Scientist: The target is a heavy-metal-associated domain-containing protein from Geothrix, possibly just one domain of it, and the binder is an antibody Fv.

Target: MSSSITLSVPTMTCGHCVSTIRKALLGLGLAEARIDLKAKEVRIAAPASAVPGVLAALSAEGYPATTL

Starting design: VH: QVQLVQSGAEVKKPGSSVKVSCKASGGIFRDDFISWVRQAPGQGLEWMGWIFAIYRATNYAQKFQGRVIITADESSNTAYMELNSLKSEDTAVYYCAKQLRVKLPGGGYSSRTALDIWGQGTMVTVSS VL: DIVLTQTPLSLPVSLGDQASISCRSSQSLVNSRGDTALHWYLQKPGQSPKLLIYKASNRASGVPDRFSGSGSGTDFTLKISRVEAEDLGVYFCSQGLSLFHQTFGAGTKLELK

The two are predicted to dock like this:
């Protein structure tokens, strides 16, 4: 069963950032992720065990994130 | 300025395990991807997996899934690669290497899959 | 799986020659950022690989400008404008299109004829 997990992404400041983050999440199979540019948050449905890999992938793109 | 220094050569019997260390000197690698790559004698390079130490995130090449364990000790700036159930075809030089970080416009860094700093290599020989 | 095919496997040269090494990928290497995830390394005998070129055409720090990389999509070339003795060794291309799946070409040995 997947959990709803919210990530804070403080460096997500523009539409280009959203596009890059969405593409990275699609590559991880997270096509239904919700990206909130105004809140600088990403909401994903994934098991807790997947979160470190998601954080590493976002960091690789220049978008370090923390779980909320 | 950063150097990756690996543990010394090892001779192992089939069915045993080996654990190779990779210590960063002259810098800190907690925000870097550290990959492990091996090279059998006279052969090419084979990527095994990586660790991103700050999140303890790991990823392993499918060929090694279930046999390799990559860990890190942030306090000592050291990464480790353990390969279990050794076979003679695991005889190789094992390298650690860090991924290149590139400065982004507007600040911050991103990582590239290019490996810009390599350890000196650790020969592991598996023989009966 | 992404297969990298290097040609030639052995390239005999004289010092001062121009050398050209090819790497062909079974798939496009353009990643989600729009970068080309194709990299080149030199391994001298008894040494670790050394990064020469990243993202198809960017020279790594300290790499002389006689080395240049080019290509796009699936076909890539490394050129050495004037081969020096220190350039001898095995050249590998690699791809890292996905952070989770990286591969290397078989290598091209640059050697004196």
């Amino acid at each position: 069963m997947s959990s709803s997990i919210t990530l804070s992404v403080p460096t997500m400041t523009c539409g280009h950032c959203v596009s890059t983050i969405r593409k990275a999440l699609l590559g991880l199979g997270l096509a239904e992720a919700r990206i909130d540019l105004k809140a600088k948050e990403v909401r994903i449905a994934a098991p807790a065990s997947a979160v470190p890999g998601v954080l590493a992938a976002l960091s690789a793109e220049g978008y370090p994130a923390t779980t909320l | 300025q950063v150097q990756l220094v690996q543990s010394g050569a090892e001779v192992k019997k089939p069915g045993s395990s080996v654990k190779v260390s990779c210590k960063a000197s002259g810098g800190i690698f907690r925000d870097d991807f550290i990959s492990w790559v091996r090279q059998a004698p006279g052969q090419g390079l084979e990527w095994m997996g990586w660790i991103f130490a700050i999140y303890r995130a790991t990823n392993y090449a499918q060929k090694f899934q279930g046999r390799v364990i990559i860990t890190a000790d942030e306090s000592s700036n050291t990464a480790y690669m353990e390969l279990n159930s050794l076979k003679s075809e695991d005889t190789a030089v094992y390298y650690c290497a860090k991924q290149l970080r590139v400065k982004l416009p507007g600040g911050g860094y991103s990582s590239r899959t290019a490996l810009d700093i390599w350890g000196q290599g650790t020969m592991v020989t598996v023989s009966s | 799986d992404i297969v990298l095919t290097q040609t030639p496997l052995s390239l005999p040269v004289s010092l001062g020659d121009q050398a050209s090494i090819s790497c062909r990928s079974s798939q496009s290497l353009v990643n989600s950022r729009g970068d080309t995830a194709l990299h080149w390394y030199l391994q001298k005998p008894g040494q670790s690989p050394k990064l020469l070129i990243y993202k198809a055409s960017n020279r790594a720090s300290g790499v002389p400008d006689r080395f240049s990389g080019s290509g796009s999509g699936t076909d890539f070339t490394l050129k050495i404008s004037r081969v020096e003795a220190e350039d001898l060794g095995v050249y590998f291309c690699s791809q890292g299109l996905s952070l989770f799946h990286q591969t290397f070409g078989a290598g091209t040995k640059l050697e004196l004829k």

Where does it sit?

Colleague: On helical target residues T20, K23, L28 and much of P52 to E61, plus the G62 to A65 loop. Antibody residues are marked VH or VL and numbered sequentially along each chain. All structures and outcomes here come from computation, not experiment.

Scientist: The first round makes VH F52L, in CDR-H2. Should I worry about binding?

Colleague: No, it is predicted to improve. Phenylalanine rests against target A56 and S59, while leucine keeps only A56, and VH Y55 loses its hydrogen bond to S59. Those losses don't explain a gain, though a smaller hydrophobe may fit this helix better. The substitution enters the parent sequence.

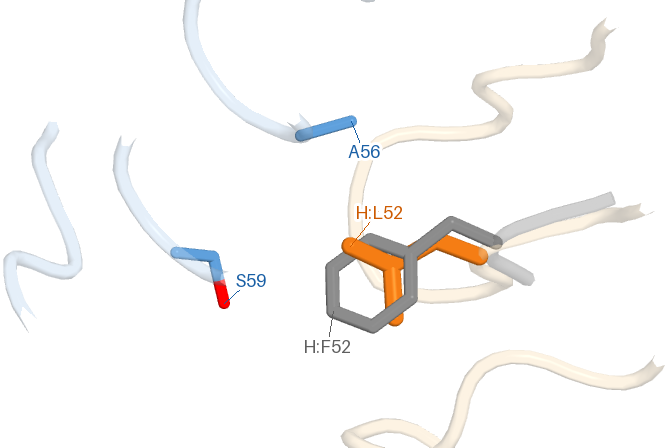
VH F52L beside target A56 and S59, with the old side chain gray, the new one orange and target residues blue. These views use one predicted model apiece and draw its polar contacts as dashes; a bond that most other predictions lack is treated as absent in the text.

Scientist: Is VH G106H with VH A114G, both in CDR-H3, deleterious?

Colleague: No, the pair is predicted to help, and both carry forward. Neither position holds a steady target contact before or after. Elsewhere, VH Y109 gains a backbone-to-backbone hydrogen bond with target G62, VH R112 meets A60 and VL L99 meets A57, while VH S110 loses its packing against E61. The loop may settle differently, but neither substitution can be credited alone.

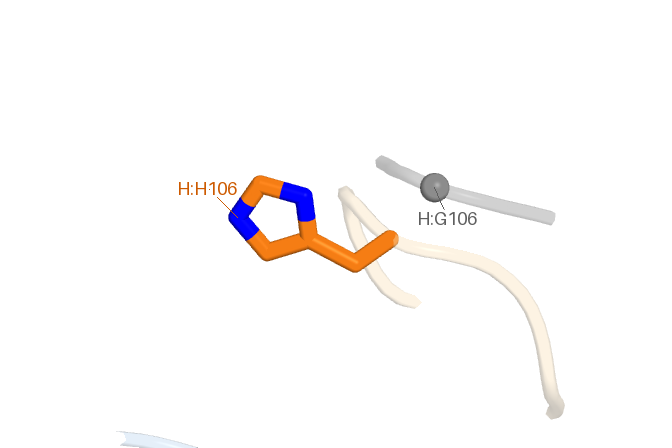
VH G106H, with no target residue close enough to draw.

Scientist: Does VH G108F favour binding or disfavour it?

Colleague: It strongly disfavours it, by prediction. This CDR-H3 glycine grazes target G62. Phenylalanine reaches T11 instead, and VH S110 gains a hydrogen bond to the A60 backbone. Since added contacts don't help, the loop may need glycine's small size or flexibility.

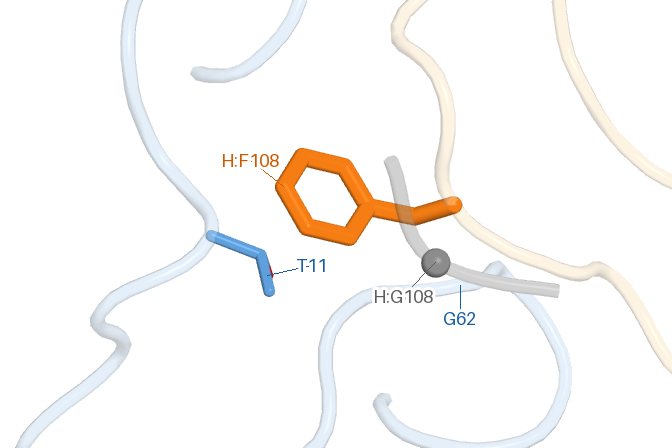
VH G108F with target T11 and G62.

Scientist: Are VH F33Y and VH S111G together an improvement or a regression?

Colleague: A large predicted regression. In the parent, VH F33 of CDR-H1 covers target A56 and A60, while VH S111 lies against A60 and hydrogen-bonds to it, backbone to backbone. The variant has no reliable modelled placement. A hydroxyl may suit those alanines poorly, or glycine may loosen the loop.

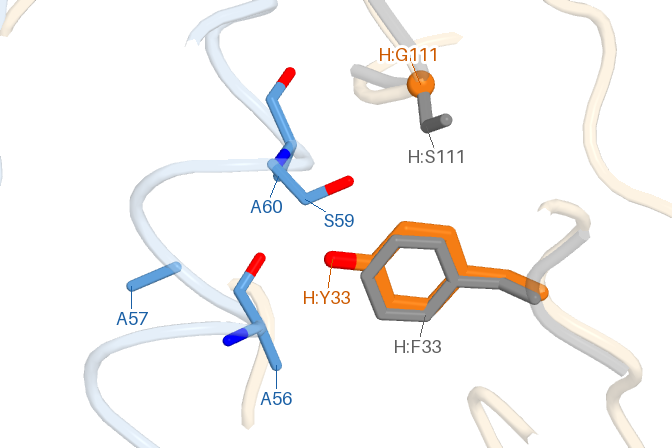
VH F33Y and S111G with target A56, A57, S59 and A60.

Scientist: Should VH L104I with VH S110Y worry me?

Colleague: No, predicted binding hardly moves, so the parent stays. Isoleucine brushes target E61 and G62 as leucine does, adding Y63. Tyrosine leans on E61, whereas serine only skims A60 and G62. VH H106 reaches target C14, and the G62 backbone bond passes from VH Y109 to VH G108, for no net benefit.

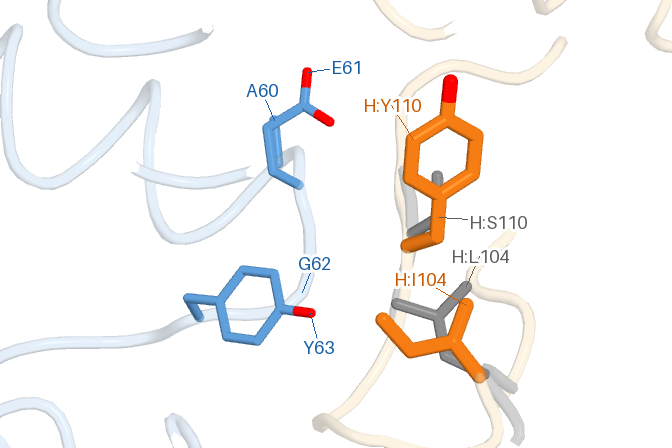
VH S110Y and L104I with target A60, E61, G62 and Y63.

Scientist: Is VH S110G with VH S111L deleterious?

Colleague: Yes, severely, in the prediction. The parent's VH S110 contacts are marginal, but VH S111 sits directly on target A60. The variant cannot be placed with confidence. Leucine might crowd that backbone bond, though the added glycine could also be responsible.

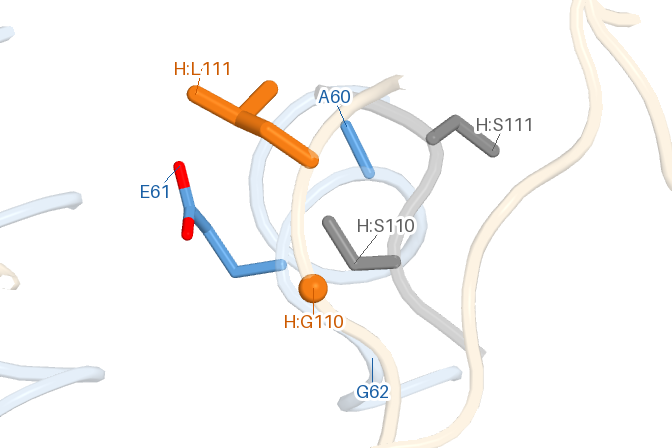
VH S111L and S110G laid onto the parent's pose, with target A60, E61 and G62.

Scientist: Which way does VH F33D move binding?

Colleague: Sharply down, as modelled. The ring covers target A56 and A60, whereas aspartate makes no lasting contact, and VH S111 also loses its packing on A60. New contacts from VH Y55 and VH S110 don't compensate. A short, charged side chain is probably a poor partner for alanine methyl groups.

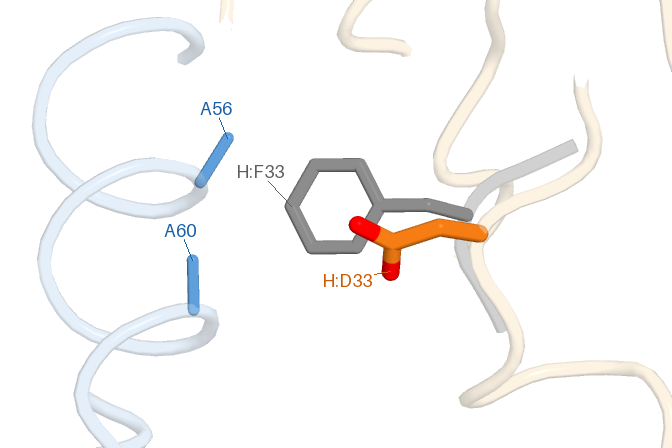
VH F33D with target A56 and A60.

Scientist: Is VH L52S an improvement or a regression over the parent sequence?

Colleague: A large computed regression. Serine scarcely reaches target A56, which leucine covers. VH Y55 gains contact with S59 but loses its hydrogen bond to the A65 backbone. Leucine outranks both phenylalanine and serine, suggesting that this position wants a medium-sized hydrophobe.

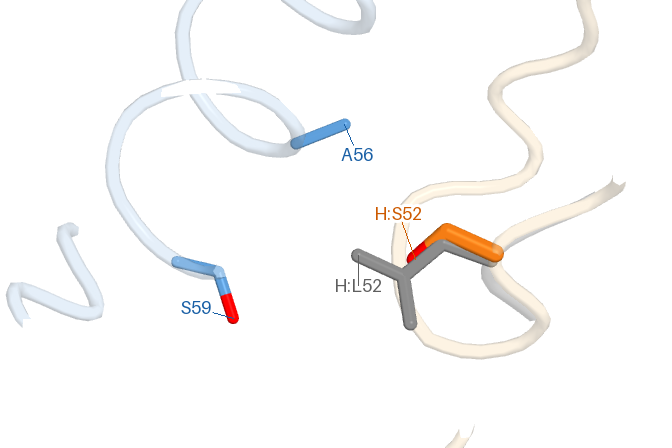
VH L52S with target A56 and S59.

Scientist: Is VL R33K, in CDR-L1, cause for concern?

Colleague: No, it is predicted to leave binding about the same, and arginine stays. Lysine keeps the salt bridge to target E61 but loses the hydrogen bond to its backbone. Meanwhile VH H106 gains contacts with target T11, G62 and Y63. Either positive side chain appears adequate.

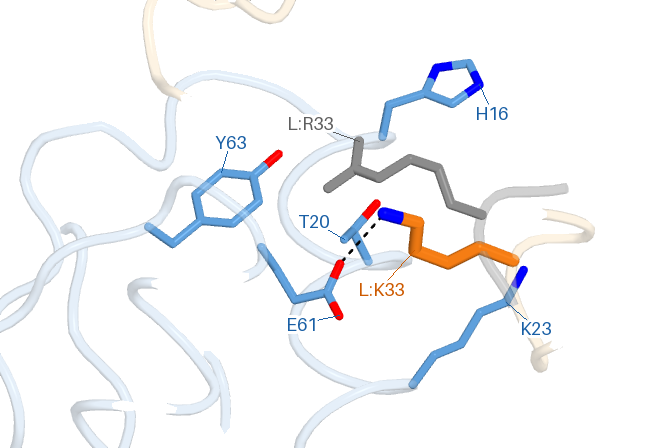
VL R33K with target H16, T20, K23, E61 and Y63.

Scientist: Is VH S110L deleterious?

Colleague: No, it is computed to be neutral, and isn't kept. Serine's light touch on target A60 and G62 gives way to leucine lying against E61. As with tyrosine, there seems to be room but little reward for filling it.

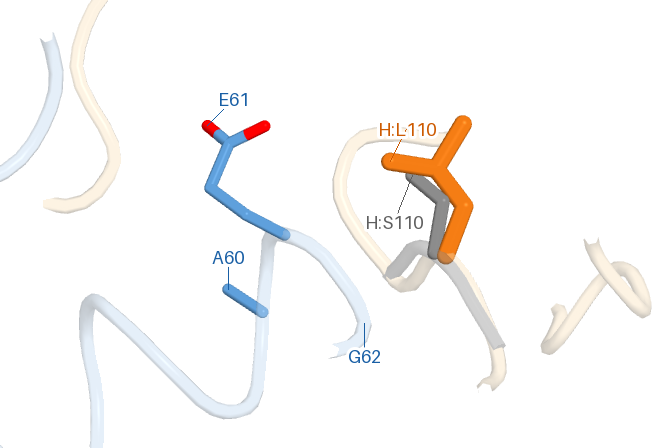
VH S110L with target A60, E61 and G62.

Scientist: Do VH Y55I and VH R112Y together favour binding or disfavour it?

Colleague: They are predicted to disfavour it heavily. In CDR-H2, VH Y55 packs against target L55 and A56 and hydrogen-bonds to the A65 backbone. VH R112 lies along A60 and E61, forming a salt bridge with the latter. The variant has no dependable pose. Losing either the hydroxyl or the charge could matter, and the pair doesn't say which.

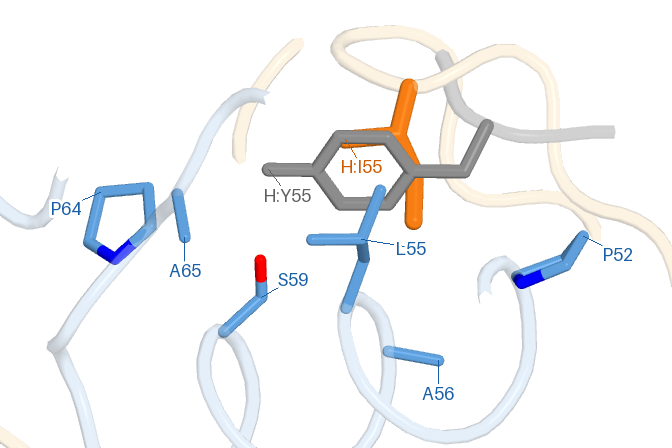
VH Y55I with target P52, L55, A56, S59, P64 and A65.

Scientist: Is VL R33H an improvement or a regression?

Colleague: Neither; it is modelled on par, so the parent stands. Histidine gives up the salt bridge but hydrogen-bonds to target E61 and nestles against it, T20 and K23. VL S32 loses K23, while VH H106 reaches target C17. A polar partner for E61 may be enough here, even without a full charge.

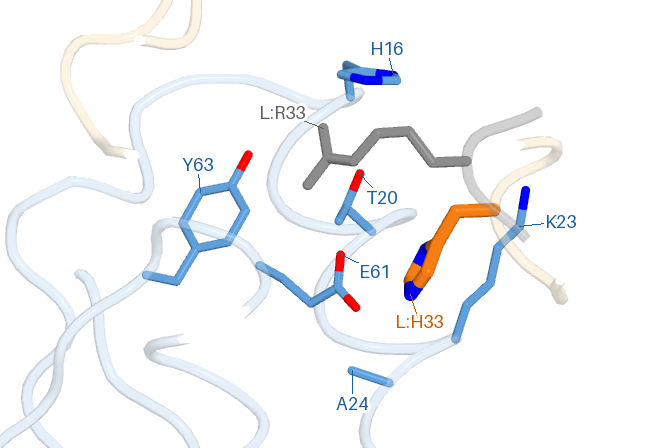
VL R33H with target H16, T20, K23, A24, E61 and Y63.

Scientist: Should I be uneasy about VH Y109S?

Colleague: Yes, binding is predicted to worsen. Serine retains the backbone-to-backbone bond with target G62 and even adds another hydrogen bond to that backbone, so the contacts don't explain the drop. The ring may help shape CDR-H3.

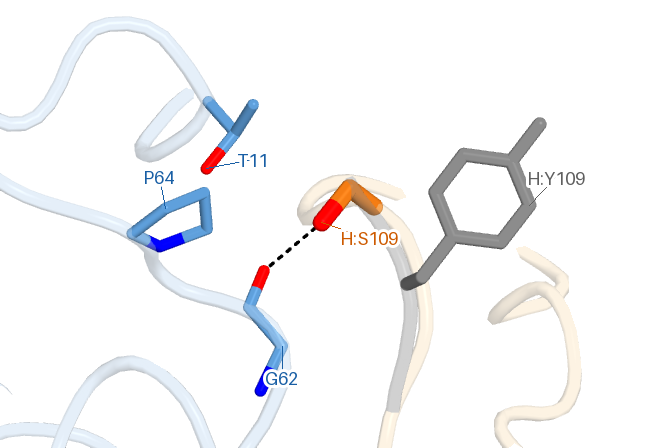
VH Y109S with target T11, G62 and P64, the old binder laid onto the new pose.

Scientist: Is VH Y109G deleterious?

Colleague: Yes, and by prediction more so than serine. The G62 backbone bond disappears, leaving glancing contact with target S59 and G62, and VH S111 loses its packing on A60. Glycine has the backbone atoms for that bond, so it may simply leave the loop too flexible.

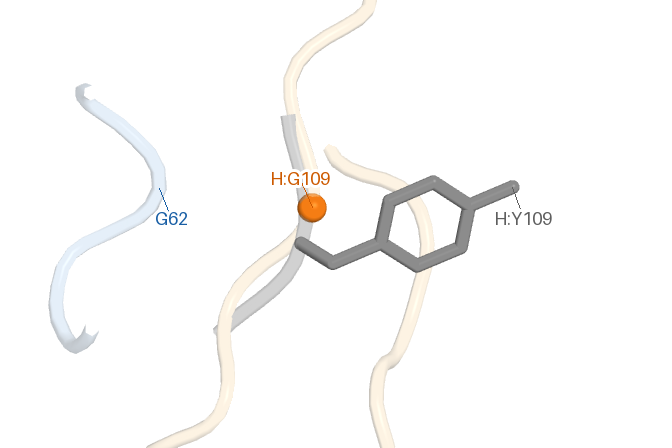
VH Y109G with target G62.

Scientist: Does VH Y109S combined with VL S32Y favour binding or disfavour it?

Colleague: It is expected to disfavour it, much as VH Y109S does alone. Serine again bonds to target G62. The VL tyrosine extends that position's reach from K23 to A24 and E61, hydrogen-bonding to E61. Despite further new CDR-H3 contacts, VH S111 loses its hold on A60 and VH R112 its salt bridge, which may cancel any benefit.

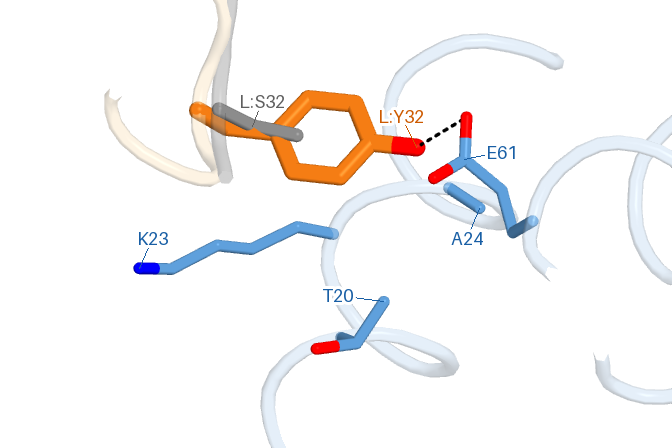
VL S32Y with target T20, K23, A24 and E61.

Scientist: Is VH G107E with VH Y109M an improvement or a regression?

Colleague: A steep predicted regression. In the parent, VH G107 just brushes target G62 and VH Y109 bonds to its backbone, but the variant's placement is too uncertain to read contacts. Losing the tyrosine fits the earlier declines, though replacing a loop glycine with a charged residue could also contribute.

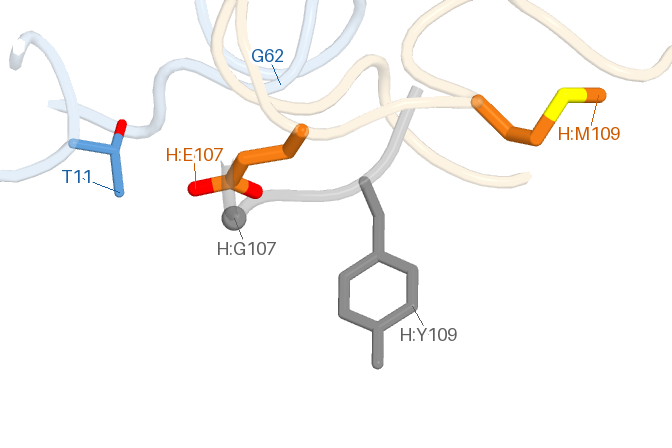
VH Y109M and G107E laid onto the parent's pose, with target T11 and G62.

Scientist: Should VH S110V with VL L99T worry me?

Colleague: Yes, predicted binding falls a long way. Valine, like serine, makes only faint contact. In CDR-L3, leucine packs against target A57 and A60, which threonine hardly reaches. VH S111 loses its A60 packing too, although VL F100 gains G53. Since VH position 110 tolerates leucine and tyrosine, I suspect the threonine, but valine isn't tested alone.

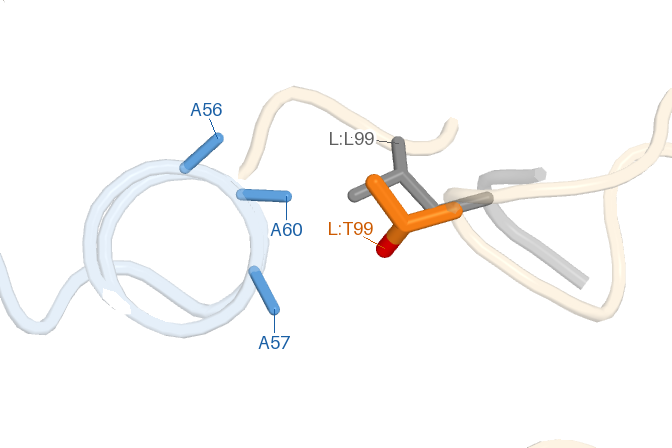
VL L99T with target A56, A57 and A60.

Scientist: Which design comes out best overall?

Colleague: The one carrying VH F52L, G106H and A114G. It is predicted to bind far better than the start, with a confidently modelled interface.

Final design: VH: QVQLVQSGAEVKKPGSSVKVSCKASGGIFRDDFISWVRQAPGQGLEWMGWILAIYRATNYAQKFQGRVIITADESSNTAYMELNSLKSEDTAVYYCAKQLRVKLPHGGYSSRTGLDIWGQGTMVTVSS VL: DIVLTQTPLSLPVSLGDQASISCRSSQSLVNSRGDTALHWYLQKPGQSPKLLIYKASNRASGVPDRFSGSGSGTDFTLKISRVEAEDLGVYFCSQGLSLFHQTFGAGTKLELK

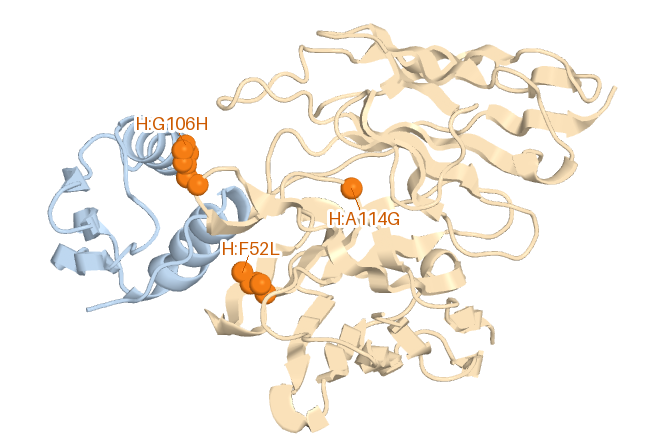
The whole final complex, with the target pale blue, the binder pale orange and side chains that differ from the start as orange spheres.

Scientist: So what does this target want from a binder?

Colleague: The predictions favour nonpolar cover over its alanine-rich helix: an aromatic at VH F33, a medium hydrophobe at VH L52 and probably another at VL L99, with VH W50 also against target A56. VH Y55 adds a hydrogen bond to the A65 backbone.

They also favour a CDR-H3 that bonds to the target backbone at G62 and A60, through VH Y109 and VH S111, keeping tyrosine at the first, probably a small residue at the second, and glycine at VH 108. Target E61 pairs with VH R112 and with VL position 33, where arginine, lysine and histidine perform alike.

Avoid short polar or charged residues over the alanines, bulk at VH 108 and shrinking VH Y109. Enlarging VH S110 adds contact without a predicted gain.